# Substitutions in an antibody Fv against a DinI family protein

The target is a DinI family protein: MRIEIMLVKNQKTSQSVVDAFREEVDKRVIALFPNAVVQVRQGSYNKIEMPGVEVDEDRRRLNDLLQNVWADDSWLH

The starting Fv: VH: EVQLVQSGAEVKKPGSSVKVSCKASGYRFTGYTMHWVRQAPGQGLEWIGEIVPKLGMTKYNQKFKDRATLTVDKSTSTAYMELSSLRSEDTAVYYCARMKRFIDLGGMDVWGQGTLVTVSS VL: DIQMTQSPSSVSASVGDRVTITCKASQSVSSYLAWYQQKPGKSPKLLIYKANNRASGVPSRFSDSGSGTDFTLTISSLQPEDFATYFCQQYDSSPYTFGGGTKVEIK

Here is the predicted structure of the unmutated complex.
């Protein structure tokens, strides 16, 4: 299962913000799905793709997790 | 309960400015993007812009970029929309609405009650 | 700007009728299309997001089909509380834009 996240590229979304977000997502995703691969990159818009997540409940859990990580200020520097 | 509570109606003269507040409660304010949308009497909906409170990023509809200013106060979980150089065609109900950070996760799922701004000579 | 064209502008229907509302985008919005319900004097309420996802608490009689440029909201069995104006909205690209609205009147 793969989770691909794109964060909008601008002055305030530095590589250190991207790396910190990925690290926190990795930590929380591995707790639910030990074999998941998380990729975070910068691009033109904020998007999430989850190739290989076939079960609707797993998709909902991951969506909630990603929103909760973003809402948490603890990882942002 | 998730709520967005807006400031009261205002009557303004042409050429003045208005600042509408939107106080959020029941959710993590910095986890959602705040949007501003207006609706002129008997008309459709028009997007003004958005602000991402966590990072302070803004994006404006080009139509308003020289007159609209979106800000937040994270300590009070309050968003603000200021519109300057008011004209009679700015008479509308102004709404704040939240949206999840990632557009794949939802649309504008909670709206404020609206703030009527009347611009008259 | 992406223009959103809704039709019809109004419809009169009876309780139990199937109502369809169309929304056309001037260019592809992928699946980033939402539907809102607005009753007189109230703020809009999210019904559907990302084309075919019902918002929490929205009855199953509301559904969407389509992608790209052509979208249809269907109310499979109209209820008295469905009297409202309905708006589509694209949120694929800035500025986000809304359709002109469709007023549903119950006879």
């Amino acid at each position: 299962m793969r989770i691909e996240i794109m964060l909008v590229k601008n002055q305030k979304t530095s590589q250190s913000v991207v790396d910190a977000f990925r690290e926190e997502v990795d930590k929380r995703v591995i707790a639910l799905f030990p074999n998941a691969v998380v990729q975070v990159r910068q691009g033109s818009y904020n998007k999430i793709e989850m190739p290989g997540v076939e079960v609707d409940e797993d998709r909902r859990r991951l969506n909630d997790l990603l929103q909760n990580v973003w809402a948490d200020d603890s990882w942002l520097h | 309960e998730v709520q967005l509570v807006q400031s009261g109606a205002e009557v303004k003269k042409p050429g003045s400015s208005v600042k509408v507040s939107c106080k959020a409660s029941g959710y993590r304010f910095t986890g959602y993007t705040m949007h501003w949308v207006r609706q002129a009497p008997g008309q459709g909906l028009e997007w003004i812009g958005e602000i991402v409170p966590k990072l302070g990023m803004t994006k404006y509809n080009q139509k308003f970029k020289d007159r609209a200013t979106l800000t937040v106060d994270k300590s009070t979980s309050t968003a603000y929309m200021e519109l300057s150089s008011l004209r009679s065609e700015d008479t509308a109900v102004y709404y704040c609405a939240r949206m999840k950070r990632f557009i794949d996760l939802g649309g504008m799922d909670v709206w404020g009650q609206g703030t009527l701004v009347t611009v008259s000579s | 700007d992406i223009q959103m064209t809704q039709s019809p502008s109004s419809v009169s229907a009876s309780v139990g009728d199937r109502v369809t509302i169309t929304c056309k985008a001037s260019q592809s919005v992928s699946s980033y299309l939402a539907w809102y319900q607005q009753k007189p004097g109230k703020s809009p309420k999210l019904l559907i997001y990302k084309a075919n996802n019902r918002a929490s608490g929205v009855p199953s009689r509301f559904s969407d089909s389509g992608s790209g440029t052509d979208f249809t909201l269907t109310i499979s069995s109209l209820q008295p509380e469905d009297f409202a104006t309905y708006f589509c909205q694209q949120y694929d690209s800035s500025p986000y834009t809304f359709g002109g609205g469709t007023k549903v009147e119950i006879k």

Antibody residues carry H: or L: for the heavy or light chain and are numbered sequentially along each chain; target residues have no prefix. All structures and binding effects here are computed, not measured.

The site combines strand residues Ile5, Leu7, Lys47 and Ile48 with helical Phe21, Gln67 and Trp70. Neighbouring loops supply Lys12, Asn46 and the acidic pair Asp72 and Asp73.

## H:Lys100→Thr

Predicted affinity falls with H:Lys100→Thr. In the starting design, this CDR-H3 lysine lies against Gln67, which a short threonine may not reach. The mutant's own contacts cannot be modelled reliably.

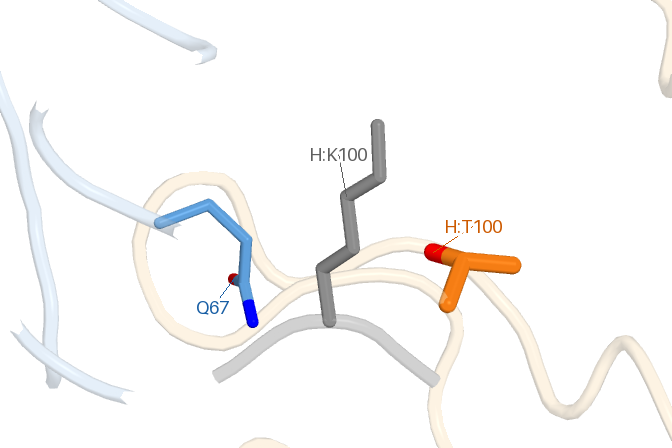
H:Lys100→Thr near Gln67, with the old side chain gray, the new one orange and target residues blue. Each close-up shows one of several predicted models, with close polar atoms joined by dashes; the text follows the consensus of the predictions, so the two can differ.

## H:Phe102→Met

The H:Phe102→Met mutant ranks worse than the start. The CDR-H3 phenylalanine nestles among Ile5, Leu7, Phe21, Asn46 and Ile48, a mostly hydrophobic patch. Methionine's placement is uncertain, but its flexible chain probably fills that space less well than a flat ring.

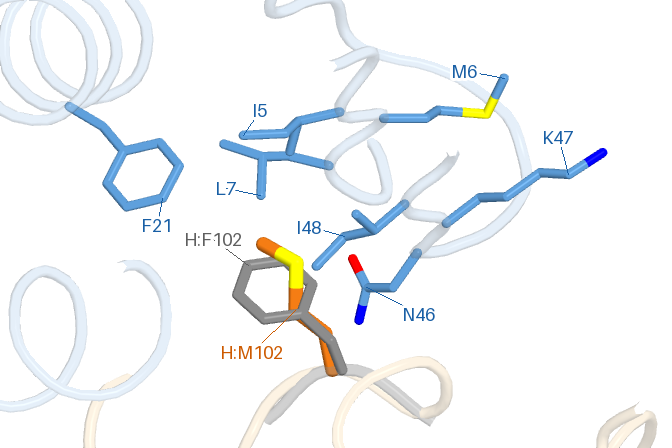
H:Phe102→Met among Ile5, Leu7, Phe21 and Ile48.

## L:Tyr32→Glu

L:Tyr32→Glu is predicted to impair binding. The CDR-L1 tyrosine rests against Lys47. Glutamate could in principle pair with that lysine, but no dependable structure supports this, and the ring's surface may be worth more here than an opposite charge.

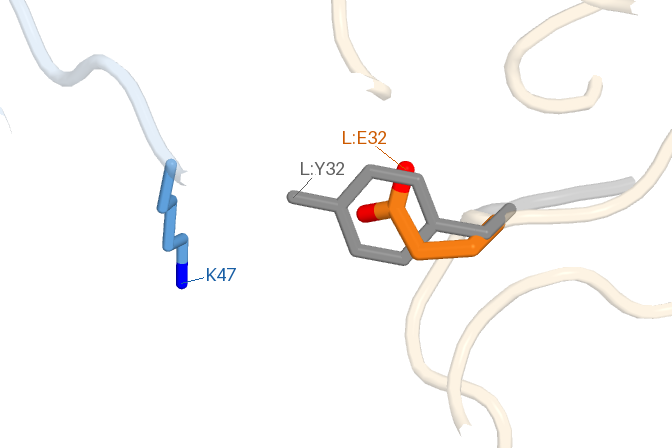
L:Tyr32→Glu beside Lys47.

## H:Phe102→Trp

H:Phe102→Trp is inferior to the start by the score. How tryptophan would sit is unresolved, though its larger rings may crowd the patch around Leu7, Phe21 and Ile48. Taken with methionine, this suggests that shape matters here beyond hydrophobicity alone.

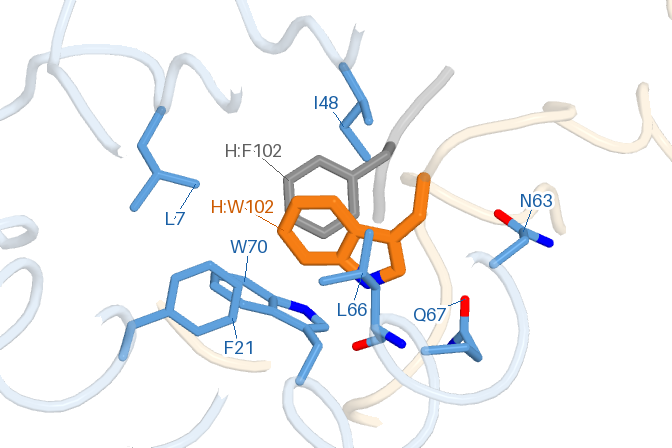
H:Phe102→Trp with Leu7, Phe21, Ile48, Leu66 and Trp70.

## H:Tyr32→Leu + H:Val52→Phe

Together, H:Tyr32→Leu + H:Val52→Phe lower predicted affinity. The CDR-H1 tyrosine packs against Gln67, while the CDR-H2 valine only grazes Trp70. Losing one ring or accommodating the other could be costly, but the new contacts are unclear and neither substitution is tested alone.

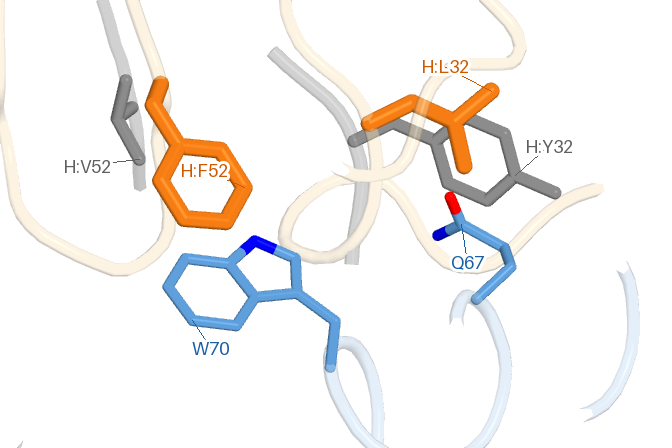
H:Tyr32→Leu + H:Val52→Phe with Gln67 and Trp70.

## H:Leu55→Val + H:Met57→Ser

H:Leu55→Val + H:Met57→Ser leaves predicted affinity about level and is not kept. In CDR-H2, the leucine touches Trp70 and Leu76 and hydrogen-bonds to Lys12 through its backbone, while the methionine lies along Asn10 and Lys12. The smaller pair seems tolerated, though no trustworthy model shows how.

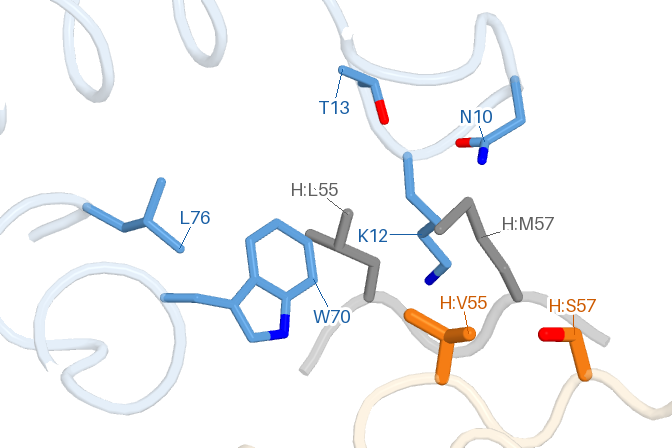
H:Leu55→Val + H:Met57→Ser near Asn10, Lys12, Trp70 and Leu76.

## H:Leu55→Ser

With H:Leu55→Ser, the design ranks worse. The mutant's geometry is uncertain, but serine offers little nonpolar surface to Trp70 and Leu76. Since valine is tolerated in the preceding pair, hydrophobic character may matter more here than length.

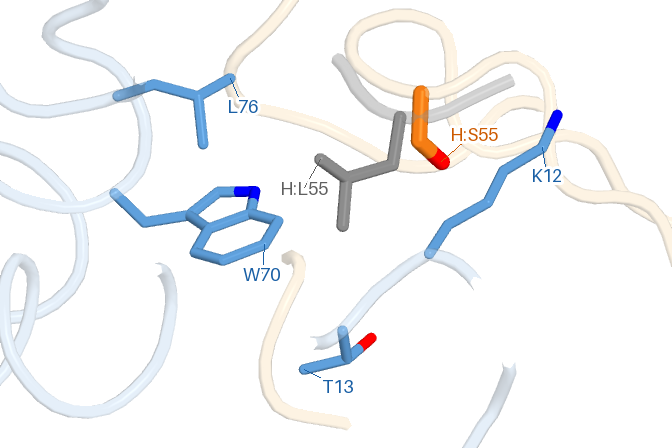
H:Leu55→Ser, overlaid on the earlier design's pose, near Lys12, Trp70 and Leu76.

## H:Lys54→Leu

Predicted affinity drops for H:Lys54→Leu. This CDR-H2 lysine forms a salt bridge with Asp73, hydrogen-bonds to the backbones of Trp70 and Asp72, and leans on Trp70 and Leu76. Leucine cannot be placed with confidence, but its side chain can make none of those polar links, a likely reason for the loss.

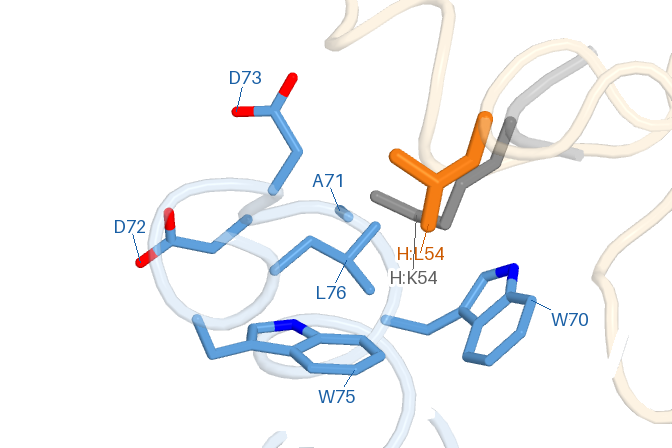
H:Lys54→Leu beside Trp70, Asp72, Asp73 and Leu76.

## H:Asp104→Ser

H:Asp104→Ser ranks worse, so the start remains the running best. The CDR-H3 aspartate hydrogen-bonds to the backbone of Ile48. Serine may be too short to do the same, although its position is not established.

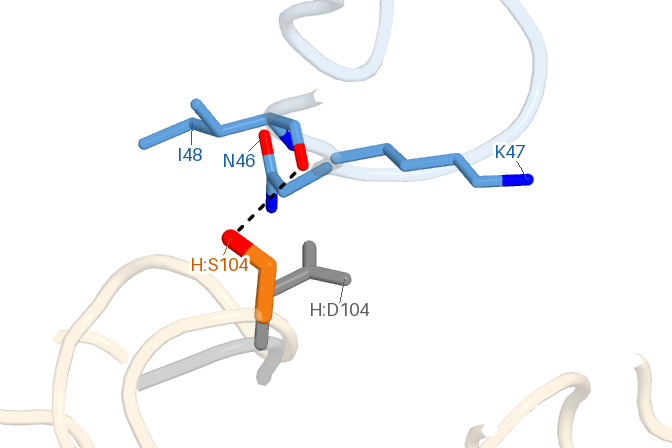
H:Asp104→Ser alongside Asn46, Lys47 and Ile48.

## H:Arg101→Phe

Predicted affinity rises sharply with H:Arg101→Phe, which becomes the running best. The CDR-H3 arginine hydrogen-bonds to Asn46 and lies against Trp70; phenylalanine gives up that bond but packs against both residues and Leu7 too. Its neighbour H:Phe102 adds Lys47 and Leu66, and H:Met57 reaches Thr13, while H:Tyr32 eases off Gln67. An uncharged ring plausibly suits this largely nonpolar surface better than a charged group.

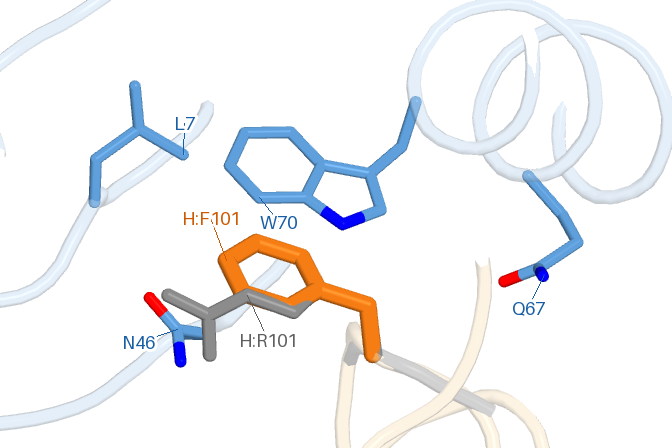
H:Arg101→Phe among Leu7, Asn46, Gln67 and Trp70.

## L:Asp92→Tyr

L:Asp92→Tyr is predicted to improve binding and is carried forward. This CDR-L3 position trades a salt bridge with Lys47 for packing and a backbone hydrogen bond with Tyr45. H:Ile103 also meets Tyr45, while L:Tyr32 loses its packing on Lys47 and H:Met57 leaves Thr13. Engaging Tyr45 from both chains appears to outweigh the lost charge pair.

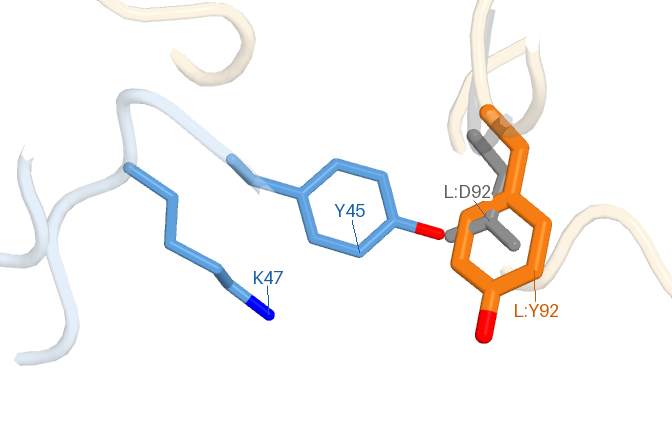
L:Asp92→Tyr with Tyr45 and Lys47.

## H:Tyr32→His

The H:Tyr32→His mutant ranks about even with the running best, and tyrosine stays. In this background either ring only brushes Gln67, which may explain why the exchange matters so little.

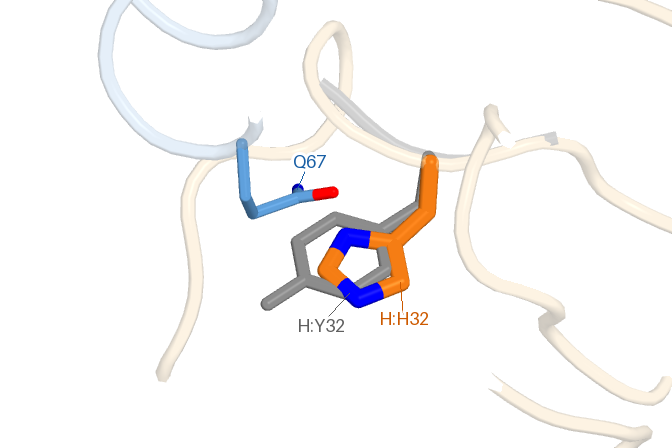
H:Tyr32→His near Gln67.

## H:Thr30→Ser + H:Gly56→Tyr

H:Thr30→Ser + H:Gly56→Tyr is superior by the score, and both substitutions join the running best. Serine in CDR-H1 preserves the hydrogen bond to Asp73, and tyrosine in CDR-H2 preserves the backbone bond to Lys12.

The differences lie nearby. H:Arg28 gains packing on Asp72, H:Tyr32 returns to Gln67, H:Leu55 favors Trp70 over Leu76, and H:Met57 leaves Asn10. The loops may settle differently, but the contacts offer no clear cause, and neither substitution can be credited alone.

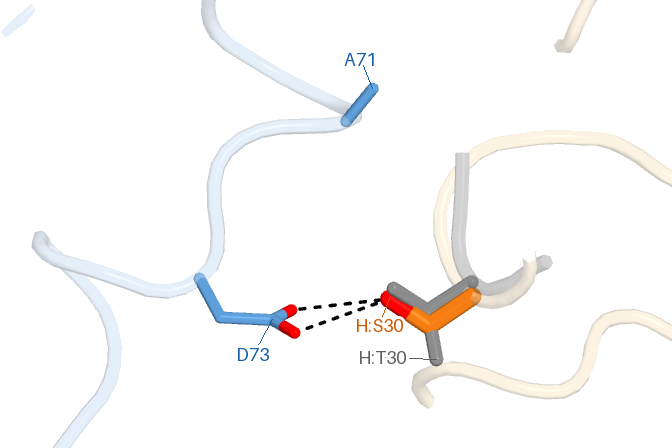
H:Thr30→Ser beside Ala71 and Asp73.

## H:Gly31→Asp + H:Asp104→Asn

Predicted affinity falls steeply with H:Gly31→Asp + H:Asp104→Asn. The CDR-H1 glycine's backbone bond to Gln67 disappears, and the incoming aspartate hardly reaches Gln67 or Ala71. H:Ser30 loses its bond to Asp73, and H:Arg28 and H:Tyr32 lose packing.

Asparagine keeps the bond to Ile48's backbone and adds packing there, while H:Met57 regains Asn10 and H:Lys59 bonds to the backbone of Ser44. Disturbing CDR-H1 near an acidic loop could explain the fall, but so could removing the charge of H:Asp104.

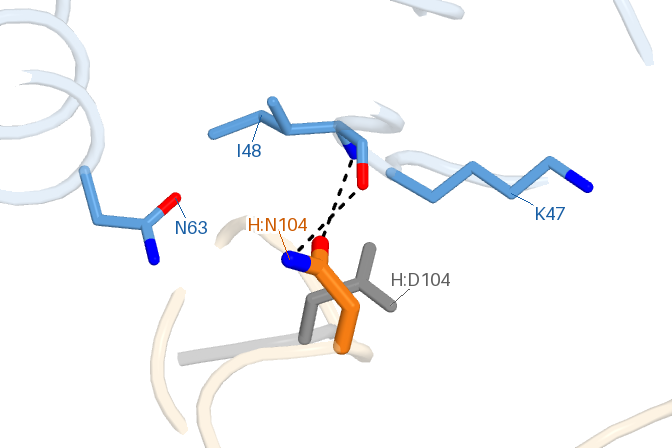
H:Asp104→Asn with Lys47, Ile48 and Asn63.

## H:Asp104→Val

H:Asp104→Val ranks far worse than the running best. Valine touches Ile48 but forfeits the hydrogen bond to its backbone. Although H:Met57 regains Asn10, packing is lost between H:Phe101 and Leu7, H:Phe102 and Lys47, and H:Ile103 and Tyr45. The aspartate thus seems to anchor CDR-H3 so that its hydrophobic neighbours can seat.

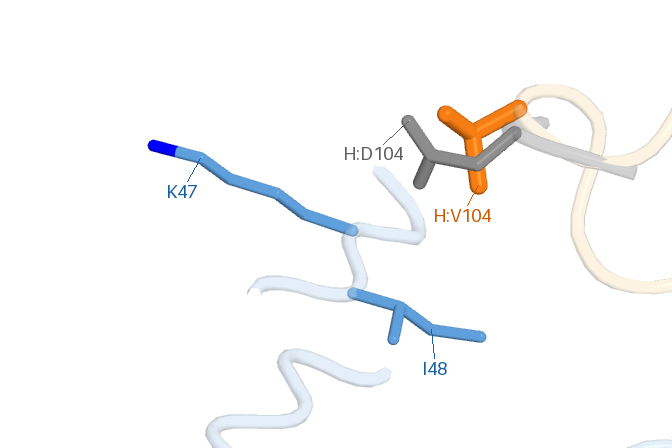
H:Asp104→Val next to Lys47 and Ile48.

## The final design and what the target wants

The best design overall: VH: EVQLVQSGAEVKKPGSSVKVSCKASGYRFSGYTMHWVRQAPGQGLEWIGEIVPKLYMTKYNQKFKDRATLTVDKSTSTAYMELSSLRSEDTAVYYCARMKFFIDLGGMDVWGQGTLVTVSS VL: DIQMTQSPSSVSASVGDRVTITCKASQSVSSYLAWYQQKPGKSPKLLIYKANNRASGVPSRFSDSGSGTDFTLTISSLQPEDFATYFCQQYYSSPYTFGGGTKVEIK

It carries H:Thr30→Ser + H:Gly56→Tyr + H:Arg101→Phe + L:Asp92→Tyr, ranks far better than the start, and has a confidently modelled interface.

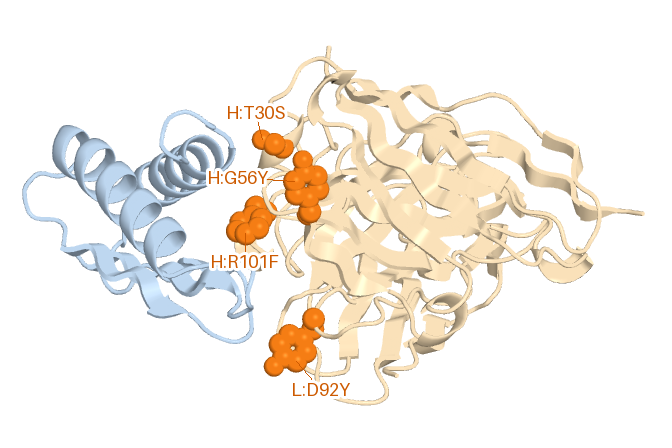
The final complex, with the target pale blue, the antibody pale orange and side chains that differ from the start as orange spheres.

The predictions favor a hydrophobic CDR-H3 centre, with H:Phe101 against Leu7 and Trp70 and H:Phe102 among Ile5, Phe21, Ile48 and Leu66. Beside it, they favor an aromatic L:Tyr92 joining H:Ile103 on Tyr45, and a nonpolar side chain such as H:Leu55 near Trp70. Polar anchors complete the interface: acidic H:Asp104 at the backbone of Ile48, and basic H:Lys54 paired with Asp73. They also support keeping the long H:Lys100 by Gln67 and L:Tyr32 by Lys47.

The changes to avoid, by these predictions, are swapping H:Phe102 for a bulkier or more flexible residue, stripping either anchor of its charge, and assuming that an acid facing Lys47 will outperform an aromatic ring.